# Shaping a nanobody against SepF

The surface covered by this nanobody combined a helical face, neighbouring strands and adjoining loops, with hydrophobic side chains lying among polar and charged ones. It belonged to the cell division protein SepF from Candidatus Aenigmatarchaeota archaeon.

Target sequence: MGIFDVFKGKKSSEDSVEFPEEEKTKERMHIRIESIGGLGDVERVASYVKQGNIILIKVKDLQKNDVGLFQTCLQKMKRLTTQFNWDMVALPEGYVLVTPSFARIERPEE

Starting nanobody: DVQLVESGGGLVQPGGSLRLSCAASESGYFDSMMAWYRQGPGEQRELVAVIYSDGQGSYADSVKGRFTISRDNAKNMVYLLMSNLRPEDTAVYYCNRILDEPWGQGTQVTVSS

In silico complex, binder last:
Amino acid sequence: MGIFDVFKGKKSSEDSVEFPEEEKTKERMHIRIESIGGLGDVERVASYVKQGNIILIKVKDLQKNDVGLFQTCLQKMKRLTTQFNWDMVALPEGYVLVTPSFARIERPEE
Amino acid sequence: DVQLVESGGGLVQPGGSLRLSCAASESGYFDSMMAWYRQGPGEQRELVAVIYSDGQGSYADSVKGRFTISRDNAKNMVYLLMSNLRPEDTAVYYCNRILDEPWGQGTQVTVSS
């Protein structure tokens, strides 16, 4: 008389149940490194920020090649930042950082 | 609040030179790309020159070879050396960080024969 006699209802061929690891309920946030060469690239970068990505934009080549277009691209980015409540800062070395509305950039002023 | 003070403007004859200065009230303000802009009568503000933290500068085509942007991080200063000035360089000149607002009062440069 073993402990196995208690119940015999159904047998499952899946008796080796692995506990499913809980699916991560949080997607990993992405930081993307992008370059812009014109207004079309601004729209592409904006779509990434709308998706919740943090974008580090290399602007040095655009700035060196066409300072006027650089200004136009940054003005468009600034309008989008205001419209969608993003954050944006120019960094040393020819970078611009853009963050979605759930992230703020702490400025390094002292 | 950070205040930017532009200075060094004035009346100059064509072919002359001026050196503009930009001072910030807080240290560390110049860790970003700094720039000089200008706004002529009835015109929109135009980006003229940009300087990186490493001292490298870029220029609008209209001023290449005539203007030099520089910085002195120890003094928290940015400069614009303007040479071979032309009447079309007449404007109010402003400094600012790229993407920053508000603007200072600017400094008037008038090039007139």
């Amino acid at each position: 008389m073993g402990i196995f006699d208690v119940f015999k209802g159904k047998k499952s061929s899946e008796d080796s149940v692995e506990f499913p690891e809980e699916e991560k309920t949080k997607e990993r946030m992405h930081i993307r490194i992008e370059s812009i060469g014109g207004l079309g690239d601004v729209e592409r970068v904006a779509s990434y920020v709308k998706q919740g990505n943090i974008i580090l934009i290399k602007v040095k080549d655009l700035q060196k090649n066409d300072v006027g277009l650089f200004q136009t691209c940054l003005q468009k980015m600034k309008r989008l930042t205001t419209q969608f409540n993003w954050d944006m800062v120019a960094l040393p070395e020819g970078y611009v950082l853009v963050t979605p509305s759930f992230a703020r950039i702490e400025r390094p002023e002292e | 609040d950070v205040q930017l003070v532009e200075s060094g403007g004035g009346l100059v004859q064509p072919g002359g030179s001026l050196r503009l200065s930009c001072a910030a009230s807080e240290s560390g303000y110049f860790d970003s790309m700094m720039a000089w802009y200008r706004q002529g009568p009835g015109e929109q503000r135009e980006l003229v020159a940009v300087i990186y933290s490493d001292g490298q500068g870029s220029y609008a085509d209209s001023v290449k070879g005539r203007f030099t942007i520089s910085r002195d991080n120890a003094k928290n200063m940015v400069y614009l050396l303007m040479s071979n000035l032309r009447p079309e360089d007449t404007a109010v000149y402003y400094c600012n960080r790229i993407l920053d607002e508000p603007w200072g009062q600017g400094t008037q440069v008038t090039v007139s024969s």

Residues are numbered sequentially along each chain, not by an antibody scheme. The target's helical face included Q63, K64, F70, L74 and K78, and its strands included M88, A90, G94 and V96. Each round made one mutation in the template, the best binder so far. Every structure and binding effect described here was computed, not measured.

## Round 1: L99V

L99V was a predicted regression from the template. In the binder's CDR3, L99 had packed against target L74, M88, A90 and V96, whereas the valine variant could not be placed reliably. Valine was probably too short to fill this hydrophobic patch, and leucine stayed.

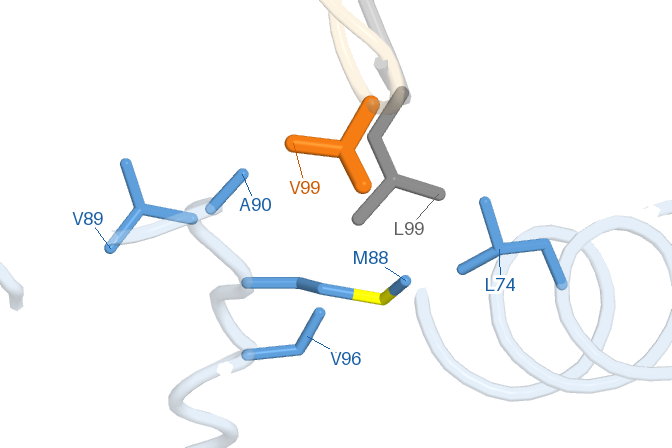
L99V beside target L74, M88, A90 and V96, with the old side chain gray, the new one orange and target residues blue. In every panel, a dashed line is a polar contact in that particular model; the description keeps to bonds found in a majority of the models.

## Round 2: S32D

With S32D, the binder was predicted to bind about as tightly. The CDR1 serine had no lasting partner, while aspartate lay against target P92 and hydrogen-bonded to the backbone of E93. However, binder S53 lost its hydrogen bond to target E93, and binder R97 switched its salt bridge from target E109 to E110. The changes may have cancelled, and the mutation was not kept.

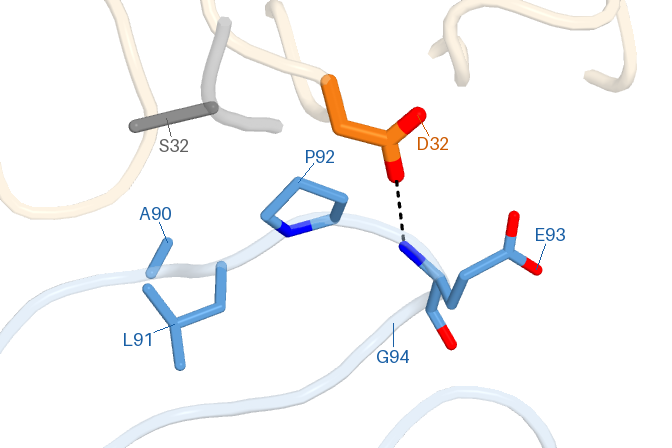
S32D near target P92 and E93.

## Round 3: E101L

The E101L variant and the template bound about equally in the prediction. Leucine at this CDR3 position gave up the salt bridge to target K78, while another appeared between binder D54 and target K60. The first bridge seemed dispensable or compensated for, and the template stood.

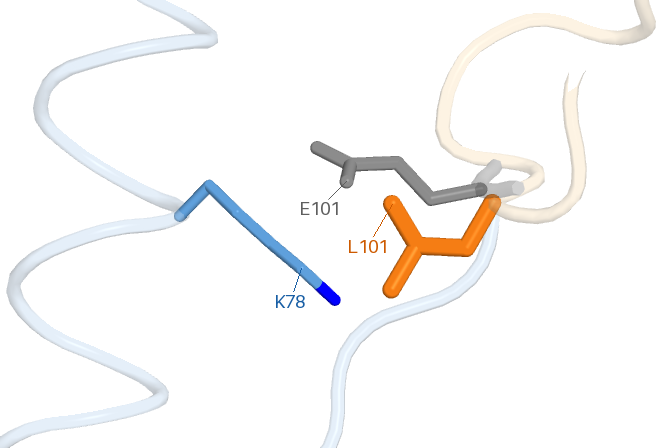
E101L beside target K78.

## Round 4: L99F

With L99F applied, predicted binding was reduced. Leucine's packing on target L74, M88, A90 and V96 gave way to an uncertain binding mode. Since valine had also been rejected, the patch seemed to need a particular shape as well as hydrophobicity.

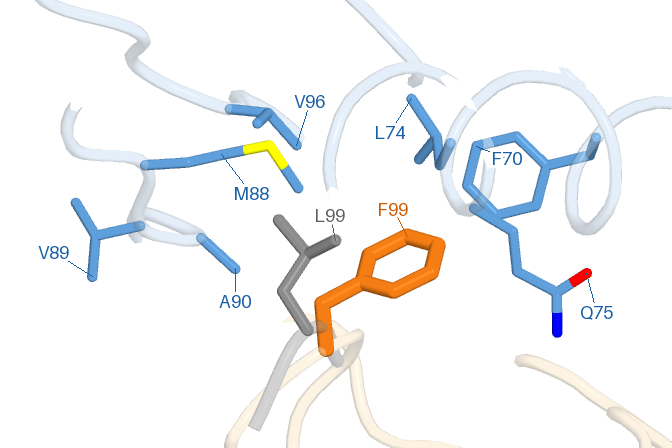
L99F among target F70, L74, M88, A90 and V96.

## Round 5: D54Y

The modelled grip of the D54Y variant loosened greatly. The CDR2 aspartate had only grazed target K60, yet with tyrosine no dependable complex emerged. Losing a negative charge near lysine or adding bulk may have mattered, but so light a contact did not explain so large a drop.

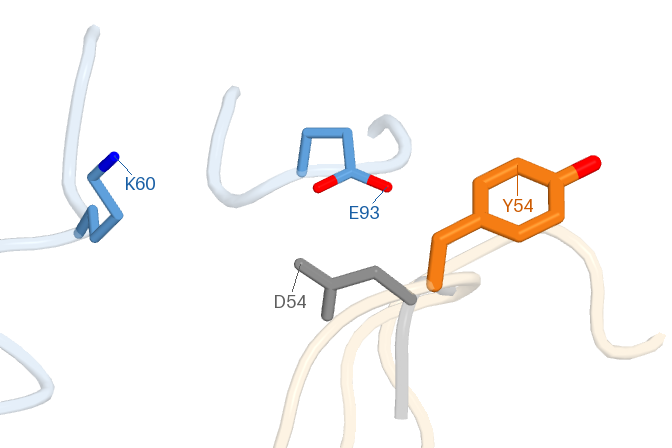
D54Y near target K60 and E93.

## Round 6: D100N

D100N left the predicted hold about the same. Neither side chain at this CDR3 position engaged the target steadily. Binder D54 gained a salt bridge to target K60, and binder E101 packed against target K78. Meanwhile, binder Q56 lost its hydrogen bond to target K64, and binder R97 its bridge to target E109. The mutation was not adopted.

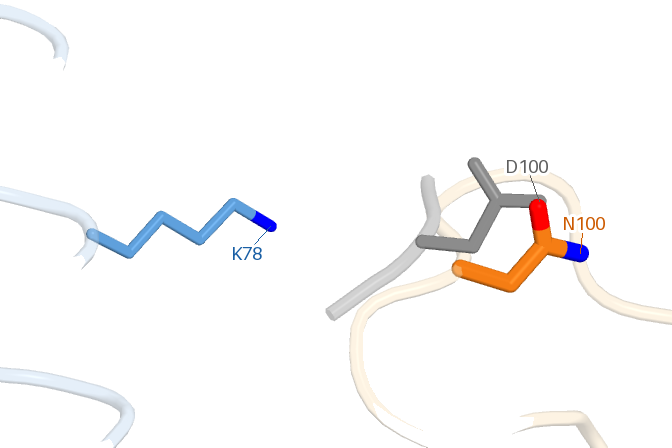
D100N with target K78.

## Round 7: M33R

M33R was a large predicted step back from the template. The CDR1 methionine had rested on target G94, and the arginine variant found no convincing position. Glycine offers no side chain to pair with, so the longer, charged residue probably fitted poorly against this strand.

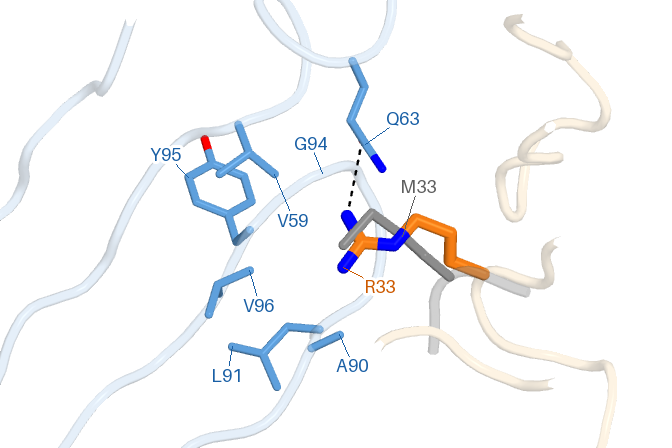
M33R near target V59, Q63, A90 and G94.

## Round 8: V50Y

With V50Y, the binder was expected to bind far less tightly. The compact CDR2 valine had packed against target Q63, but tyrosine left the binder's placement unresolved. There was probably too little room for an aromatic ring against the helix.

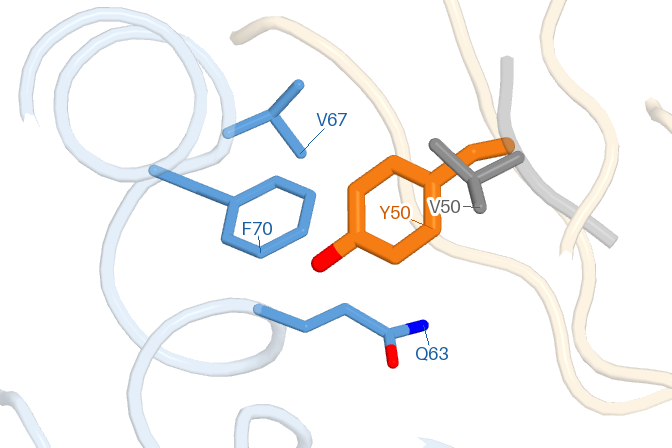
V50Y facing target Q63, V67 and F70.

## Round 9: E101Q

Set against the template, E101Q was computed to bind about the same. Glutamine merely brushed target K78 where glutamate had formed a salt bridge, and binder R97 lost its bridge to target E109. Together with E101L, this suggested that position 101 did not need a charge. The template was retained.

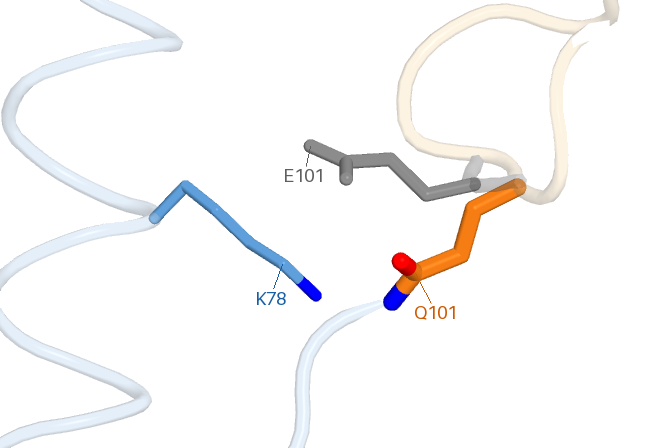
E101Q beside target K78.

## Round 10: D100Q

Under D100Q, modelled binding weakened. Aspartate had made no persistent target contact, yet the glutamine variant lacked a well-defined binding mode, so the contacts offered no explanation. Because neutral asparagine had been tolerated, the extra length may have disturbed CDR3.

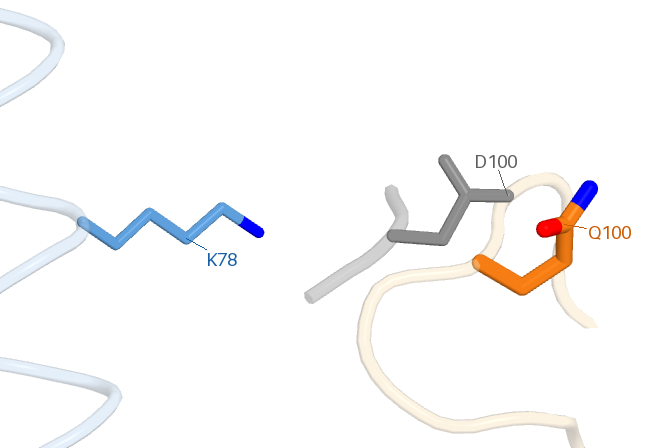
D100Q with target K78.

## Round 11: L99Q

The predicted grip of the L99Q variant slackened sharply. Leucine's contacts with target L74, M88, A90 and V96 were replaced by no reliable arrangement. Burying an amide without hydrogen-bond partners is costly, which may explain why glutamine fared worse than either hydrophobic replacement.

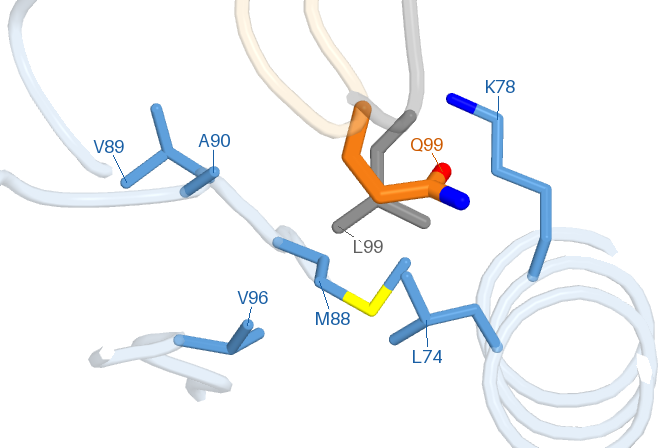
L99Q among target L74, M88, A90 and V96.

## Round 12: R97N

The effect of R97N was a looser predicted hold. The CDR3 arginine had formed a salt bridge with target E109, and with asparagine the complex became uncertain. That bridge had disappeared without a net penalty in rounds 6 and 9, so arginine perhaps had another role, such as supporting the loop.

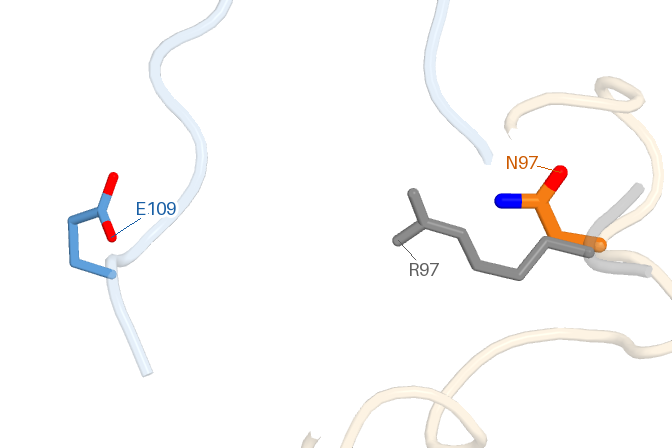
R97N with target E109.

## Round 13: I98L

I98L fell behind the template in predicted binding. The CDR3 isoleucine had packed on target F70 and A90, spanning helix and strand, while the leucine variant could not be positioned with confidence. These residues are isomers, so the location of the branch probably mattered.

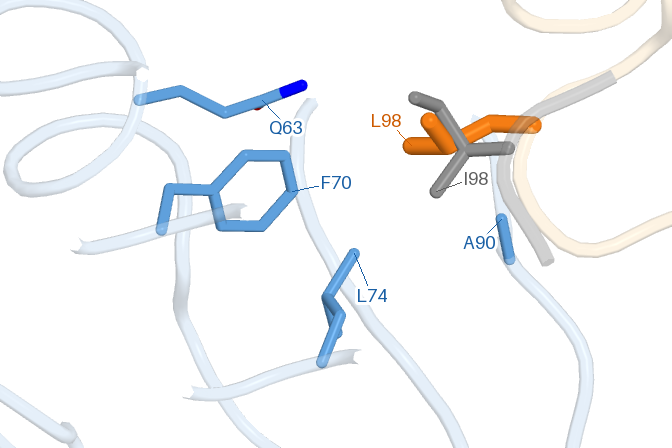
I98L near target F70, L74 and A90.

## Round 14: I98W

With I98W, the binder was predicted to bind much less tightly. No trustworthy fit replaced isoleucine's contacts with target F70 and A90. A site sensitive even to branching presumably had little space for an indole ring. The starting design remained the template.

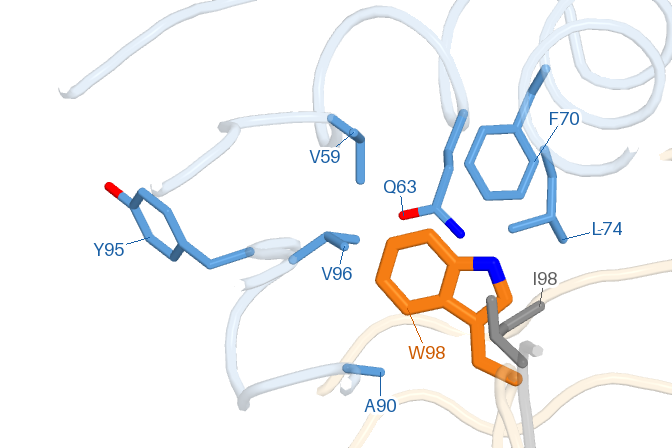
I98W among target V59, F70, L74, A90 and V96.

## Round 15: S58N

Compared with the template, the S58N variant was predicted to bind far tighter. The CDR2 serine had only skimmed target Q63, K64 and V67, whereas asparagine packed against Q63 and K64. Its greater reach probably improved the fit to this polar part of the helix, outweighing the lost hydrogen bond from binder Q56 to target K64. This variant became the template.

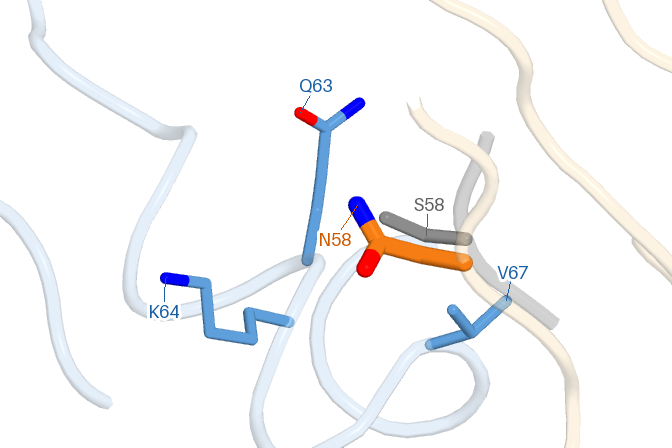
S58N facing target Q63, K64 and V67.

## Round 16: M33L

With M33L applied, predicted binding was greatly reduced. In the new template, methionine packed on target A90 and G94, but leucine made only glancing contact with target Q63, A90, L91 and G94. Taken with M33R, this suggested a need for a side chain both flexible and nonpolar, and methionine stayed.

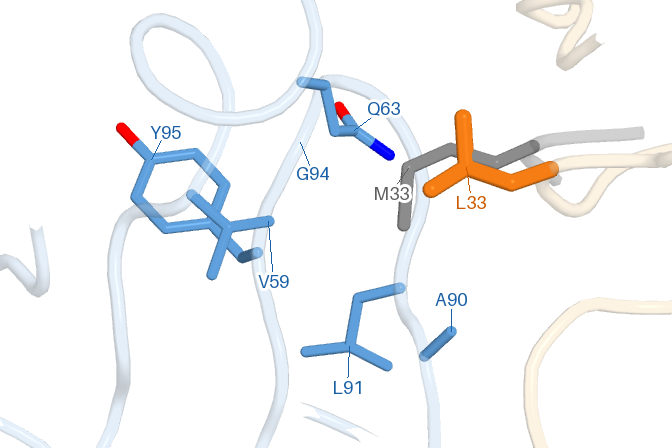
M33L near target Q63, A90, L91 and G94.

## Round 17: L99N

The computed grip of the L99N variant loosened severely. Leucine had been sitting against target L74, M88, V89, A90 and V96, and asparagine yielded no credible placement. Short and polar, it probably combined the drawbacks of valine and glutamine, and it was discarded.

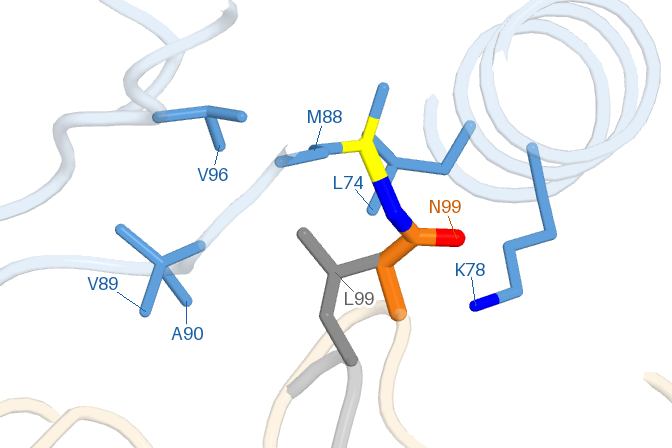
L99N among target L74, M88, V89, A90 and V96.

## Round 18: Y52N

Y52N tightened the binder's predicted hold. The CDR2 tyrosine had packed on target K60, Q63, E93 and G94 and hydrogen-bonded to Q63, and asparagine kept only a hydrogen bond to Q63. Binder V50 and S53 gained packing on target Q63 and P92 respectively, while binder L99 lost its packing on target V89. The smaller residue may have let CDR2 settle more closely, and it was carried forward.

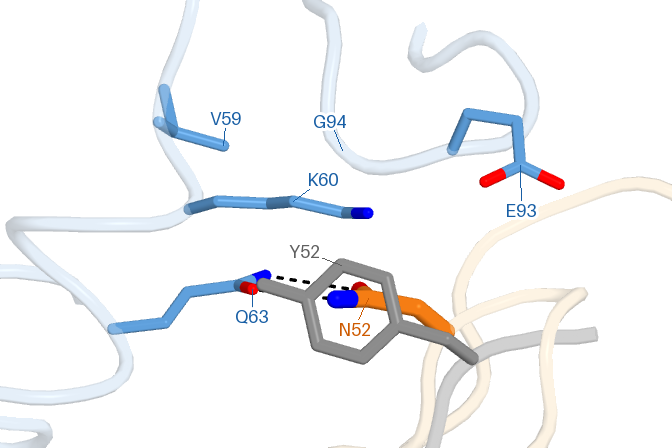
Y52N near target K60, Q63, E93 and G94.

## What SepF wanted from a binder

The best design was Y52N/S58N, predicted to bind far better than the start and with a confidently modelled interface.

Final sequence: DVQLVESGGGLVQPGGSLRLSCAASESGYFDSMMAWYRQGPGEQRELVAVINSDGQGNYADSVKGRFTISRDNAKNMVYLLMSNLRPEDTAVYYCNRILDEPWGQGTQVTVSS

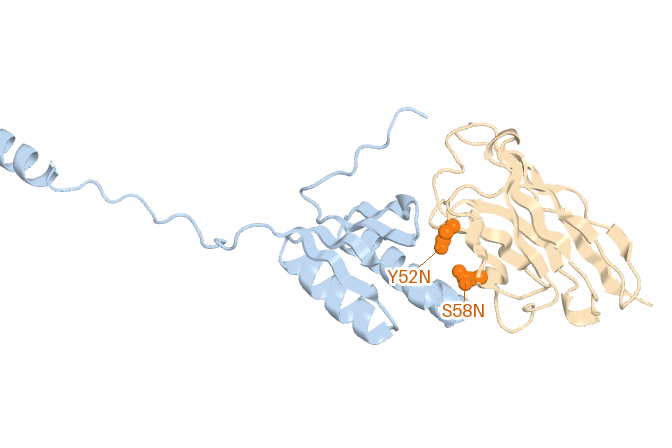
The whole final complex, with the target pale blue, the binder pale orange and the Y52N/S58N side chains as orange spheres.

The predictions favored a precisely shaped hydrophobic centre on the binder: L99 against target L74, M88, A90 and V96, I98 against target F70 and A90, and M33 against target V59, A90 and G94. Every replacement tried at these positions lowered predicted binding, even the conservative ones. In the binder's framework, L47 packed on target V67, F70 and Q71, and both it and R45 made backbone hydrogen bonds to Q71, though neither was tested.

In CDR2, the predictions favored modest polar side chains, with N52 hydrogen-bonding to target Q63 and N58 packing on target Q63 and K64. They disfavored tyrosine in place of binder V50 or D54, the latter finally paired with target K60. Binder R97 was better kept and glutamine at position 100 better avoided, whereas either negative charge at positions 100 and 101 could be spared. Overall, they favored preserving the nonpolar fit and matching the polar helix with side chains of moderate size, without adding aromatic bulk.